The target was a fungal NAD(P)-binding protein.

Target sequence: MKSNILPFITEKWAGVPQPIARFDGKTVIVTGANTGLGYEAALKFVALGAAKVILGVRSMPKGALACRQIEERTQRKGIVDAWELDMGRYSSIQQFANRAGTELQRIDVAILNAGVASKEFTIGHEGWQSTLQVNVLGTALLALLLLPKLKLSKTSADTSRLVIVTSEAHRWVESTDIPDTKPYGDSILQALNAQPADKATWNGLNQMAKSKLLAMYVARSVAALATQPSGEIDVIVSTVCPGACKSELARDFAIGFAAAAGVRVYGAIFSKSPEEGARVYVSVAALGPECHGGWYKITALTTPGELVTSNEGVKMQDNVWSEIVEELRAKVPEVSRCL

Starting binder sequence: GVQEFADSFDFSDPKALWRLAQKMLKNLKKMVKKAEKDGSKKAKKQAKKYKSLIDLMEGLMFQDMDGISYELYDVLVVAKALFSEEELKEILGI

This is the structural model for those sequences.
Amino acid sequence: MKSNILPFITEKWAGVPQPIARFDGKTVIVTGANTGLGYEAALKFVALGAAKVILGVRSMPKGALACRQIEERTQRKGIVDAWELDMGRYSSIQQFANRAGTELQRIDVAILNAGVASKEFTIGHEGWQSTLQVNVLGTALLALLLLPKLKLSKTSADTSRLVIVTSEAHRWVESTDIPDTKPYGDSILQALNAQPADKATWNGLNQMAKSKLLAMYVARSVAALATQPSGEIDVIVSTVCPGACKSELARDFAIGFAAAAGVRVYGAIFSKSPEEGARVYVSVAALGPECHGGWYKITALTTPGELVTSNEGVKMQDNVWSEIVEELRAKVPEVSRCL
Amino acid sequence: GVQEFADSFDFSDPKALWRLAQKMLKNLKKMVKKAEKDGSKKAKKQAKKYKSLIDLMEGLMFQDMDGISYELYDVLVVAKALFSEEELKEILGI
């Protein structure tokens, strides 16, 4: 094992440069922003001159704490604010987007970072398996509901940005990982929503990876909606993967567990911090139209997985997007004005 | 053996790593079910060990799926310290 690890370690942990772009006068939204990558990204936007930064959070007490911490660390008050957002509930997403449309003069950057994974098969409030509900349907809904304000925020000098956080794991999904859709009227979403025969063996990691593939489809479909027939881009829509990032607590747990077993672990030591990963989010938000419809991995625009780029992938994207739109129109009729 | 598998495995191939992780989780979950069906005191102790490795894998990987290469390497190091050669072969499917 040791002989195969050194090239792997050096390749995976090359440094992430600090973003140098300024966000003076800009209004930024970051979801999932009370801790981790989202918190560190929000902090960076404030430090880089943003005029307003909204944290979309599930817990208002944790959001308020995050705001106080950002104000303390940046010495800038009155810039950051926490708004309640539950990506698992369509009504919460609608309330958040409506508030953004009415209370904010503009939205220059929206980072859709909120996401979940579940070890166990659970059905969420809206009737969908919780990972699909948040990472796919909730993300699509928020992207669509923010899109009109993002379009209105474009000026002759600058174009607004929508950044959807995905994962390199989307590249590991193969067509054989998609369940047989025939029992579900050829619906991919319904096949992924199906009650497992044995909950004890349901694979939540595989579901997470599939949800990130579907989020790539969402982002590419929203990018198309953000592009005029002329080819003019009304909103730069991109996806981002920050690379391997581990919280300090999770890293210390892995090291402590390995020490108790009497072994050395190298991977946990060399993971990026949330601060380093957040540099990637902020850097993507400063890129121009060259990243529109693209996937940014760590430091570069990168070719997405085969189920995104292939003919099969394009067809699957179109089918999945139609399914998402059908669900959202039925449950949230106002979304039709954003399509 | 297990050492030969580990020495030849390409840890720079994220797709291969993902597939190995999926195989290991599947095999460990089967081993838990078999041990719980047995029900003996020895089998119940074995099931706890298998569950601990499952919890480690899922706990690390759910937090950071983009780091699957080093997460799986760390899991394999721990597994080698905790399990017999025969258990490791069953976990790895070799």

Nothing here was measured; every structure and outcome is a computed prediction.

## Mutant 1: p.Lys15Trp

Binder Lys15, in helix 2, formed a salt bridge with target Glu174. Think of p.Lys15Trp as a large predicted downgrade in binding from the starting design. The mutant could not be placed reliably on the target, perhaps because a bulky, neutral ring could not replace the charge pair.

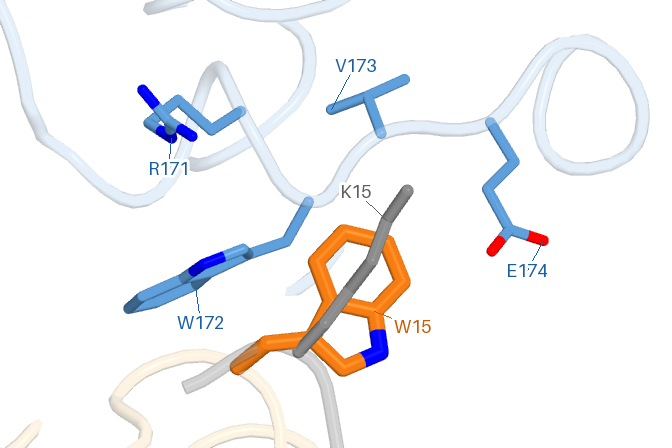
p.Lys15Trp near target Trp172 and Glu174, with the old side chain gray, the new one orange and target residues blue. Each close-up shows one of several predicted models, with close polar atoms joined by dashes; the description keeps to bonds found in a majority of the models.

## Mutant 2: p.Pro14Thr

Binder Pro14, in helix 2, rested against target Trp172. The binder with p.Pro14Thr was predicted to far outbind the starting design and became the best design so far. Threonine kept that contact and hydrogen-bonded to target Glu168 and Trp172, suggesting that this spot rewarded polar groups that proline lacked.

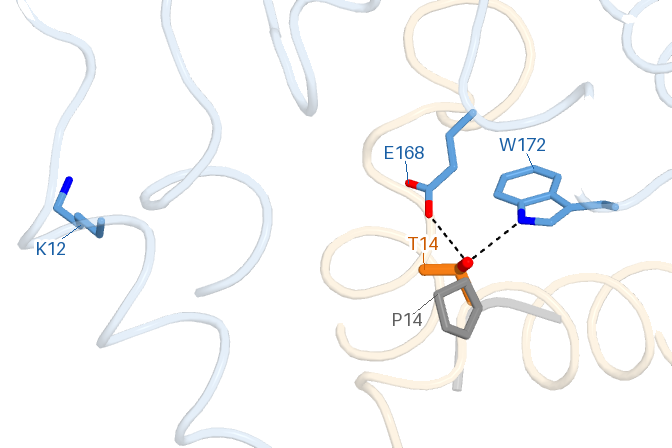
p.Pro14Thr with target Lys12, Glu168 and Trp172.

## Mutant 3: p.Lys15Trp + p.Asp55Tyr

Binder Lys15 met target Trp172 and Glu174, while Asp55 in binder helix 3 grazed target Phe253. This mutant's affinity was estimated to be far below that of the best design so far. Again no dependable binding arrangement emerged. Tryptophan at 15 probably sufficed to explain this, leaving the tyrosine's effect unknown.

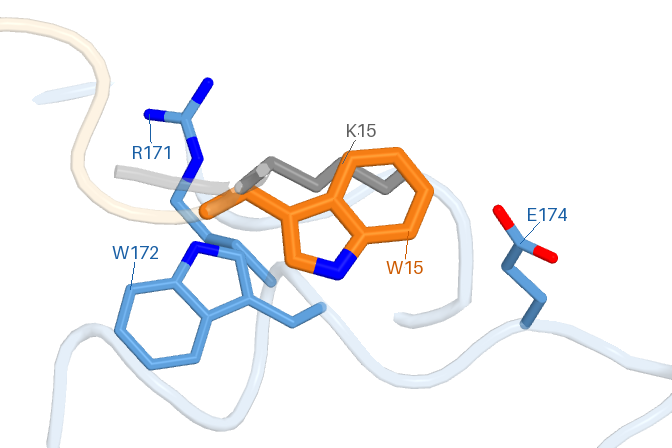
p.Lys15Trp with target Arg171, Trp172 and Glu174.

## Mutant 4: p.Gly59Ala

Binder Gly59, in helix 3, only brushed target Phe253. In the p.Gly59Ala mutant, predicted recognition of the target was better, and the substitution was carried forward. Alanine settled against the ring. Its methyl group likely filled a small gap and may also have steadied the helix.

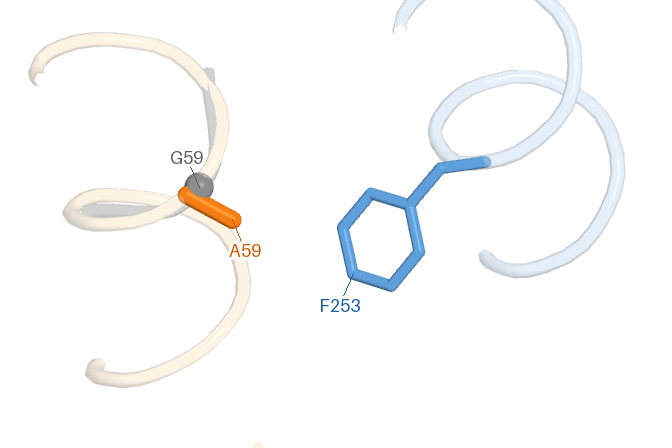
p.Gly59Ala beside target Phe253.

## Mutant 5: p.Lys15Arg + p.Asp64Leu

Binder Lys15 paired with target Glu174; binder loop residue Asp64 touched target Ala244 and hydrogen-bonded to the Cys245 backbone. On evaluation, this mutant was predicted to bind far more weakly than the best design so far. Arginine preserved the salt bridge, but leucine lost target Cys245 and the binder shifted. Losing the backbone bond was a plausible cause, although neither substitution was tried alone.

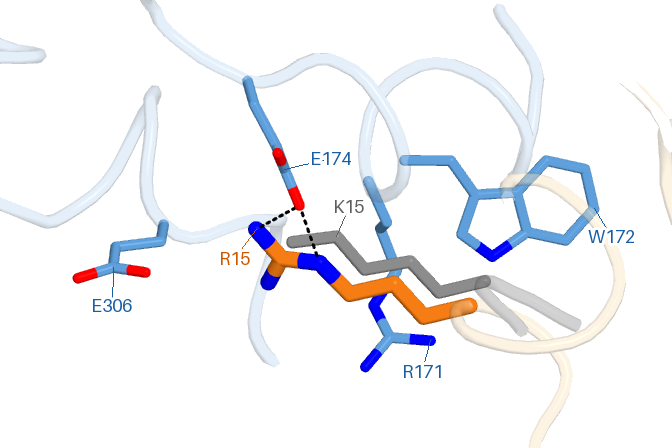
p.Lys15Arg with target Trp172 and Glu174.

## Mutant 6: p.Trp18Tyr + p.Tyr73Arg

Trp18 in binder helix 2 lay against target Trp172, Leu205 and Asn206; Tyr73 in binder helix 4 contacted target Met1 and Ile5. The prediction for the pair: a much worse binder than the best design so far. The new tyrosine hydrogen-bonded to target Asn206 but lost Leu205, and arginine found no lasting partner. Reduced hydrophobic burial at either site could have been responsible.

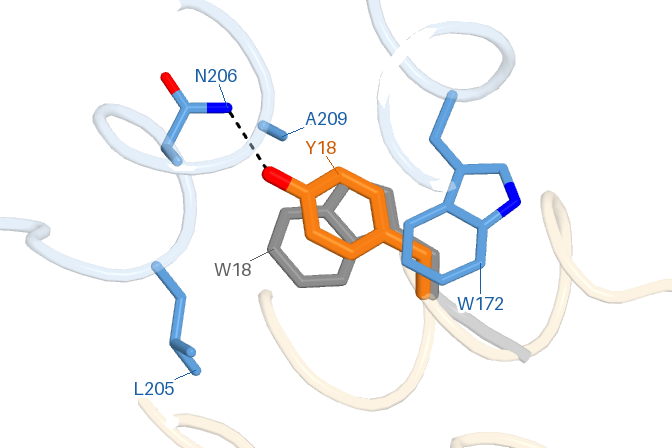
p.Trp18Tyr among target Trp172, Leu205 and Asn206.

## Mutant 7: p.Gln22Met + p.Phe62Trp

Gln22 in binder helix 2 hydrogen-bonded to target Asn203 and Asn206; Phe62 in binder helix 3 nestled among target Ala117, Ser118, Lys119, Gly204 and Leu205. Think of this pair as a large predicted downgrade from the best design so far. Methionine touched target Leu205 and Asn206 without those bonds, while tryptophan kept phenylalanine's neighbours. Lost polar pairing, crowding or both may have contributed.

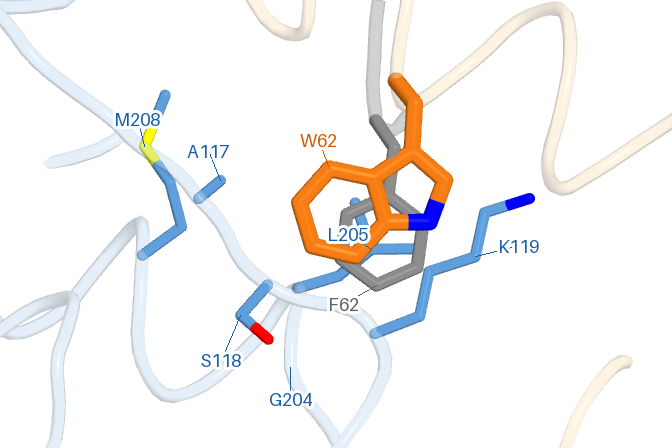
p.Phe62Trp among target Ala117, Lys119 and Leu205.

## Mutant 8: p.Asp74Phe

Binder Asp74, in helix 4, hydrogen-bonded to the backbone of target Tyr266, Gly267 and Ala268. The binder with p.Asp74Phe roughly matched the best design so far in predicted binding and was not retained. The ring lay against target Gly262, Val265, Tyr266 and Phe270, apparently an even trade of hydrogen bonds for nonpolar contact.

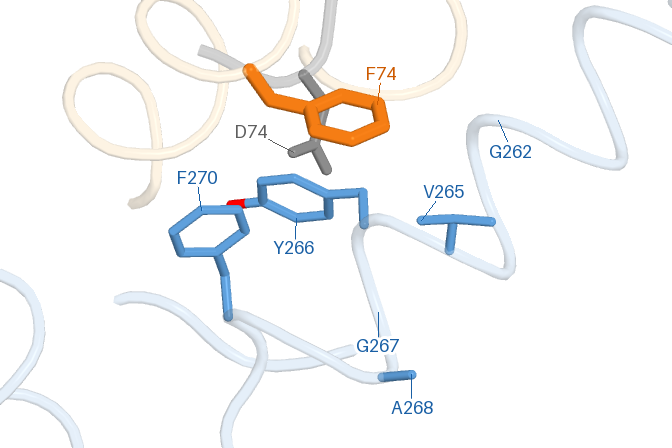
p.Asp74Phe with target Val265, Tyr266 and Phe270.

## Mutant 9: p.Leu76Ile

Binder Leu76, in helix 4, touched target Met1. The p.Leu76Ile mutant's affinity was estimated to be far lower than that of the best design so far. Isoleucine still reached the methionine, so local contacts did not explain the drop, though binder Asp66 lost touch with target Cys241 elsewhere.

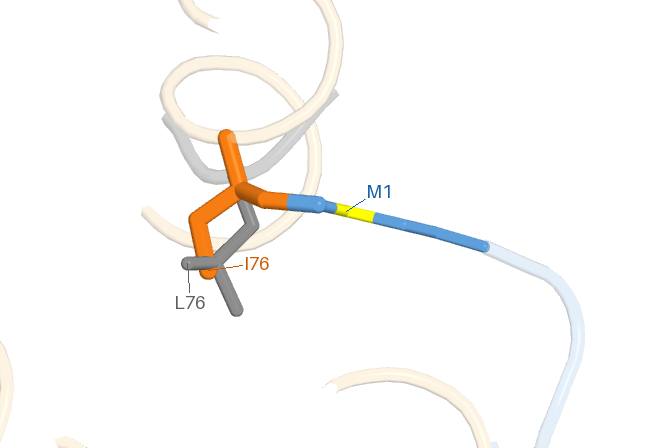
p.Leu76Ile beside target Met1.

## Mutant 10: p.Leu82Ile

Binder Leu82, in helix 4, leaned on target Ala261. With p.Leu82Ile, modelled recognition was poorer than in the best design so far. That contact persisted, while binder Gln63 parted from target Lys246. The cause was unclear, although isoleucine's branching near the backbone generally suits helices less well.

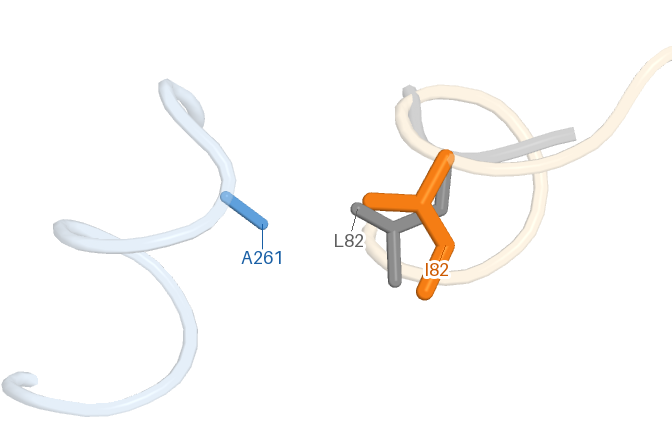
p.Leu82Ile beside target Ala261.

## Mutant 11: p.Asp7His + p.Ala81Phe

Asp7 in binder helix 1 skimmed target Met1 and Asn4; Ala81 in binder helix 4 skimmed target Ala261 and Val263. When evaluated, this mutant was predicted to bind much more weakly than the best design so far. Neither new ring engaged the target closely, and binder Ala59 lost target Phe253. The added bulk may have disturbed packing elsewhere.

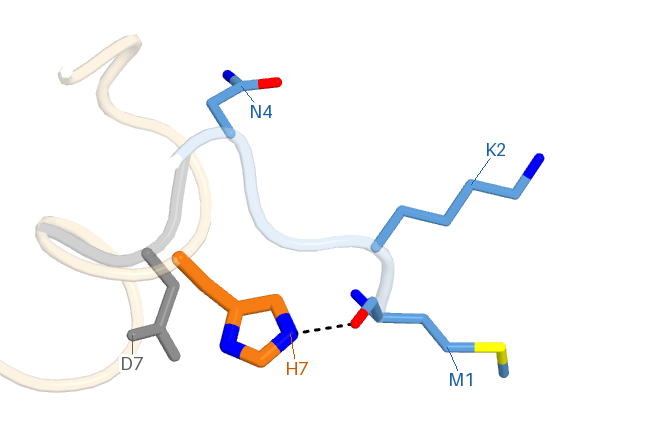
p.Asp7His near target Met1, Lys2 and Asn4.

## Mutant 12: p.Leu56Ile

Binder Leu56, in helix 3, contacted target Phe253 and Phe257. The computed verdict on p.Leu56Ile: a far worse binder than the best design so far. Isoleucine kept only target Phe253, and binder Gln63 and Asp64 also lost contacts. Its different shape probably changed how the helix and following loop were seated.

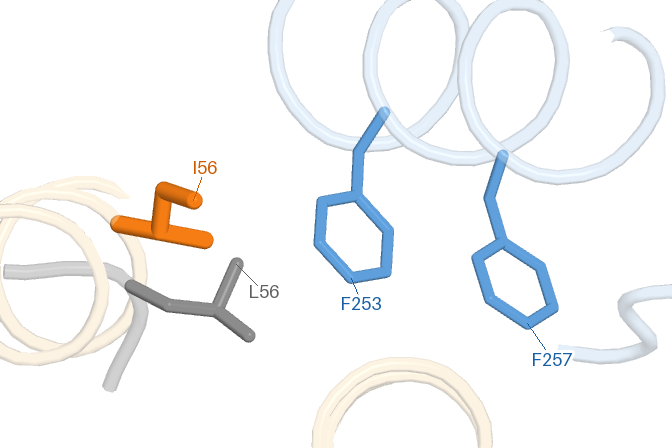
p.Leu56Ile with target Phe253 and Phe257.

## Mutant 13: p.Glu71Ile + p.Asp74Phe

In binder helix 4, Glu71 formed a salt bridge with target Lys246, and binder Asp74 bonded to the target backbone around Gly267. Think of this pair as a predicted upgrade to binding; it became the best design so far. Both new side chains met target Tyr266, with phenylalanine also reaching target Gly262, Val265 and Phe270. Because p.Asp74Phe alone was neutral, isoleucine appeared to make the difference, possibly by completing a shared hydrophobic patch.

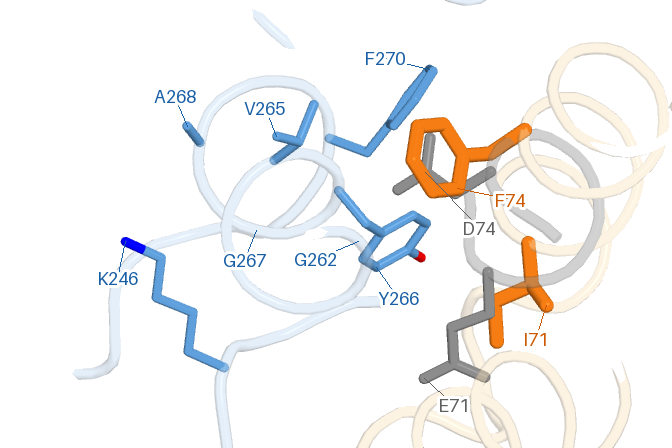
p.Glu71Ile + p.Asp74Phe with target Lys246, Tyr266 and Phe270.

## Mutant 14: p.Gln22Lys + p.Glu58Arg

Binder Gln22 bonded to target Asn203 and Asn206; Glu58 in binder helix 3 formed a salt bridge with target Lys119. In this mutant, predicted recognition was poorer than in the best design so far. The new lysine paired with target Asp177, while arginine made only glancing contacts. The new bridge probably did not repay the lost bonds and the like charge near target Lys119.

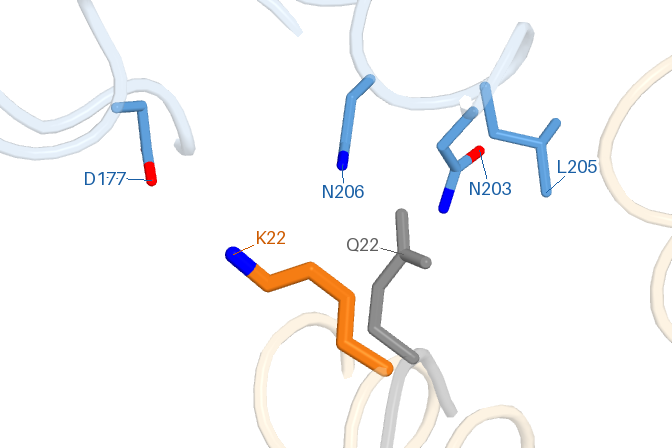
p.Gln22Lys with target Asp177, Asn203 and Asn206.

## Mutant 15: p.Ile68Tyr

Binder Ile68, in helix 4, sat against target Trp172. The p.Ile68Tyr mutant's estimated affinity fell far below that of the best design so far. Tyrosine kept the contact, but binder Thr14 and Gln22 lost hydrogen bonds to target Glu168 and Asn206, respectively. The larger ring may have displaced helix 2.

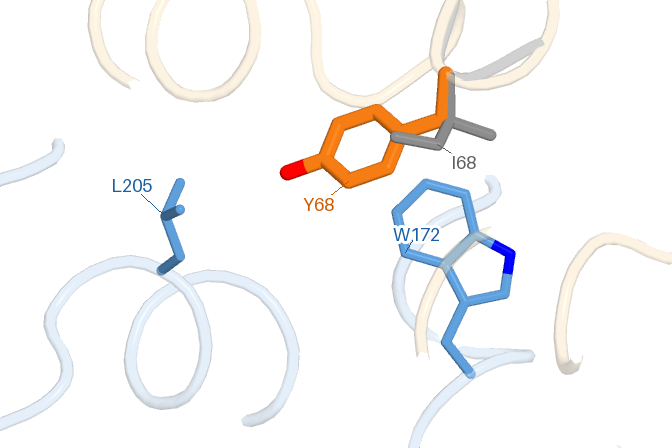
p.Ile68Tyr with target Trp172 and Leu205.

## Mutant 16: p.Asp55Val

Binder Asp55, in helix 3, now touched target Ile255. In the p.Asp55Val mutant, predicted recognition was intact but no better, so the best design so far stood. Valine reached target Ile255 and Ala259, suggesting that extra nonpolar contact here was worth little.

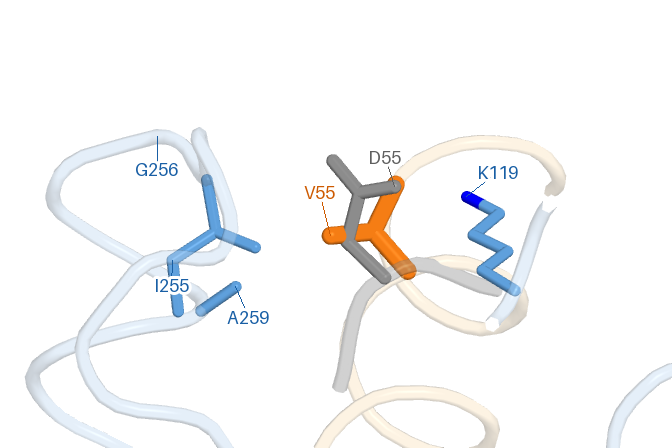
p.Asp55Val with target Ile255 and Ala259.

## The overall best design

The best design carried p.Pro14Thr + p.Gly59Ala + p.Glu71Ile + p.Asp74Phe. It was predicted to bind far better than the start, through a confidently modelled interface.

Final sequence: GVQEFADSFDFSDTKALWRLAQKMLKNLKKMVKKAEKDGSKKAKKQAKKYKSLIDLMEALMFQDMDGISYILYFVLVVAKALFSEEELKEILGI

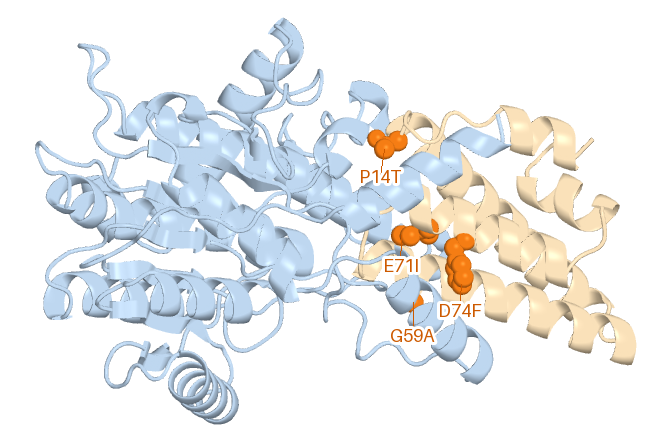
The final complex, with the target pale blue, the binder pale orange and side chains that differ from the start as orange spheres.

Around target Glu168, Trp172 and Glu174, the predictions favored a small hydrogen-bonding threonine at binder position 14 and a positive lysine at 15. They also favored alanine over glycine at 59, and hydrophobic side chains at 71 and 74 against target Tyr266.

The modelled interface further rested on aromatics at binder positions 18, 62 and 73, an amide at 22 and acids at 58 and 64, although these were changed only in pairs. Binder Met65, Asp66 and Tyr70 made extensive contacts but were never varied, while position 55 tolerated either aspartate or valine.

The predictions argued against bulky rings at 15 and 68, and against isoleucine in place of leucine at 56, 76 and 82, where side-chain shape appeared to matter even with hydrophobicity preserved.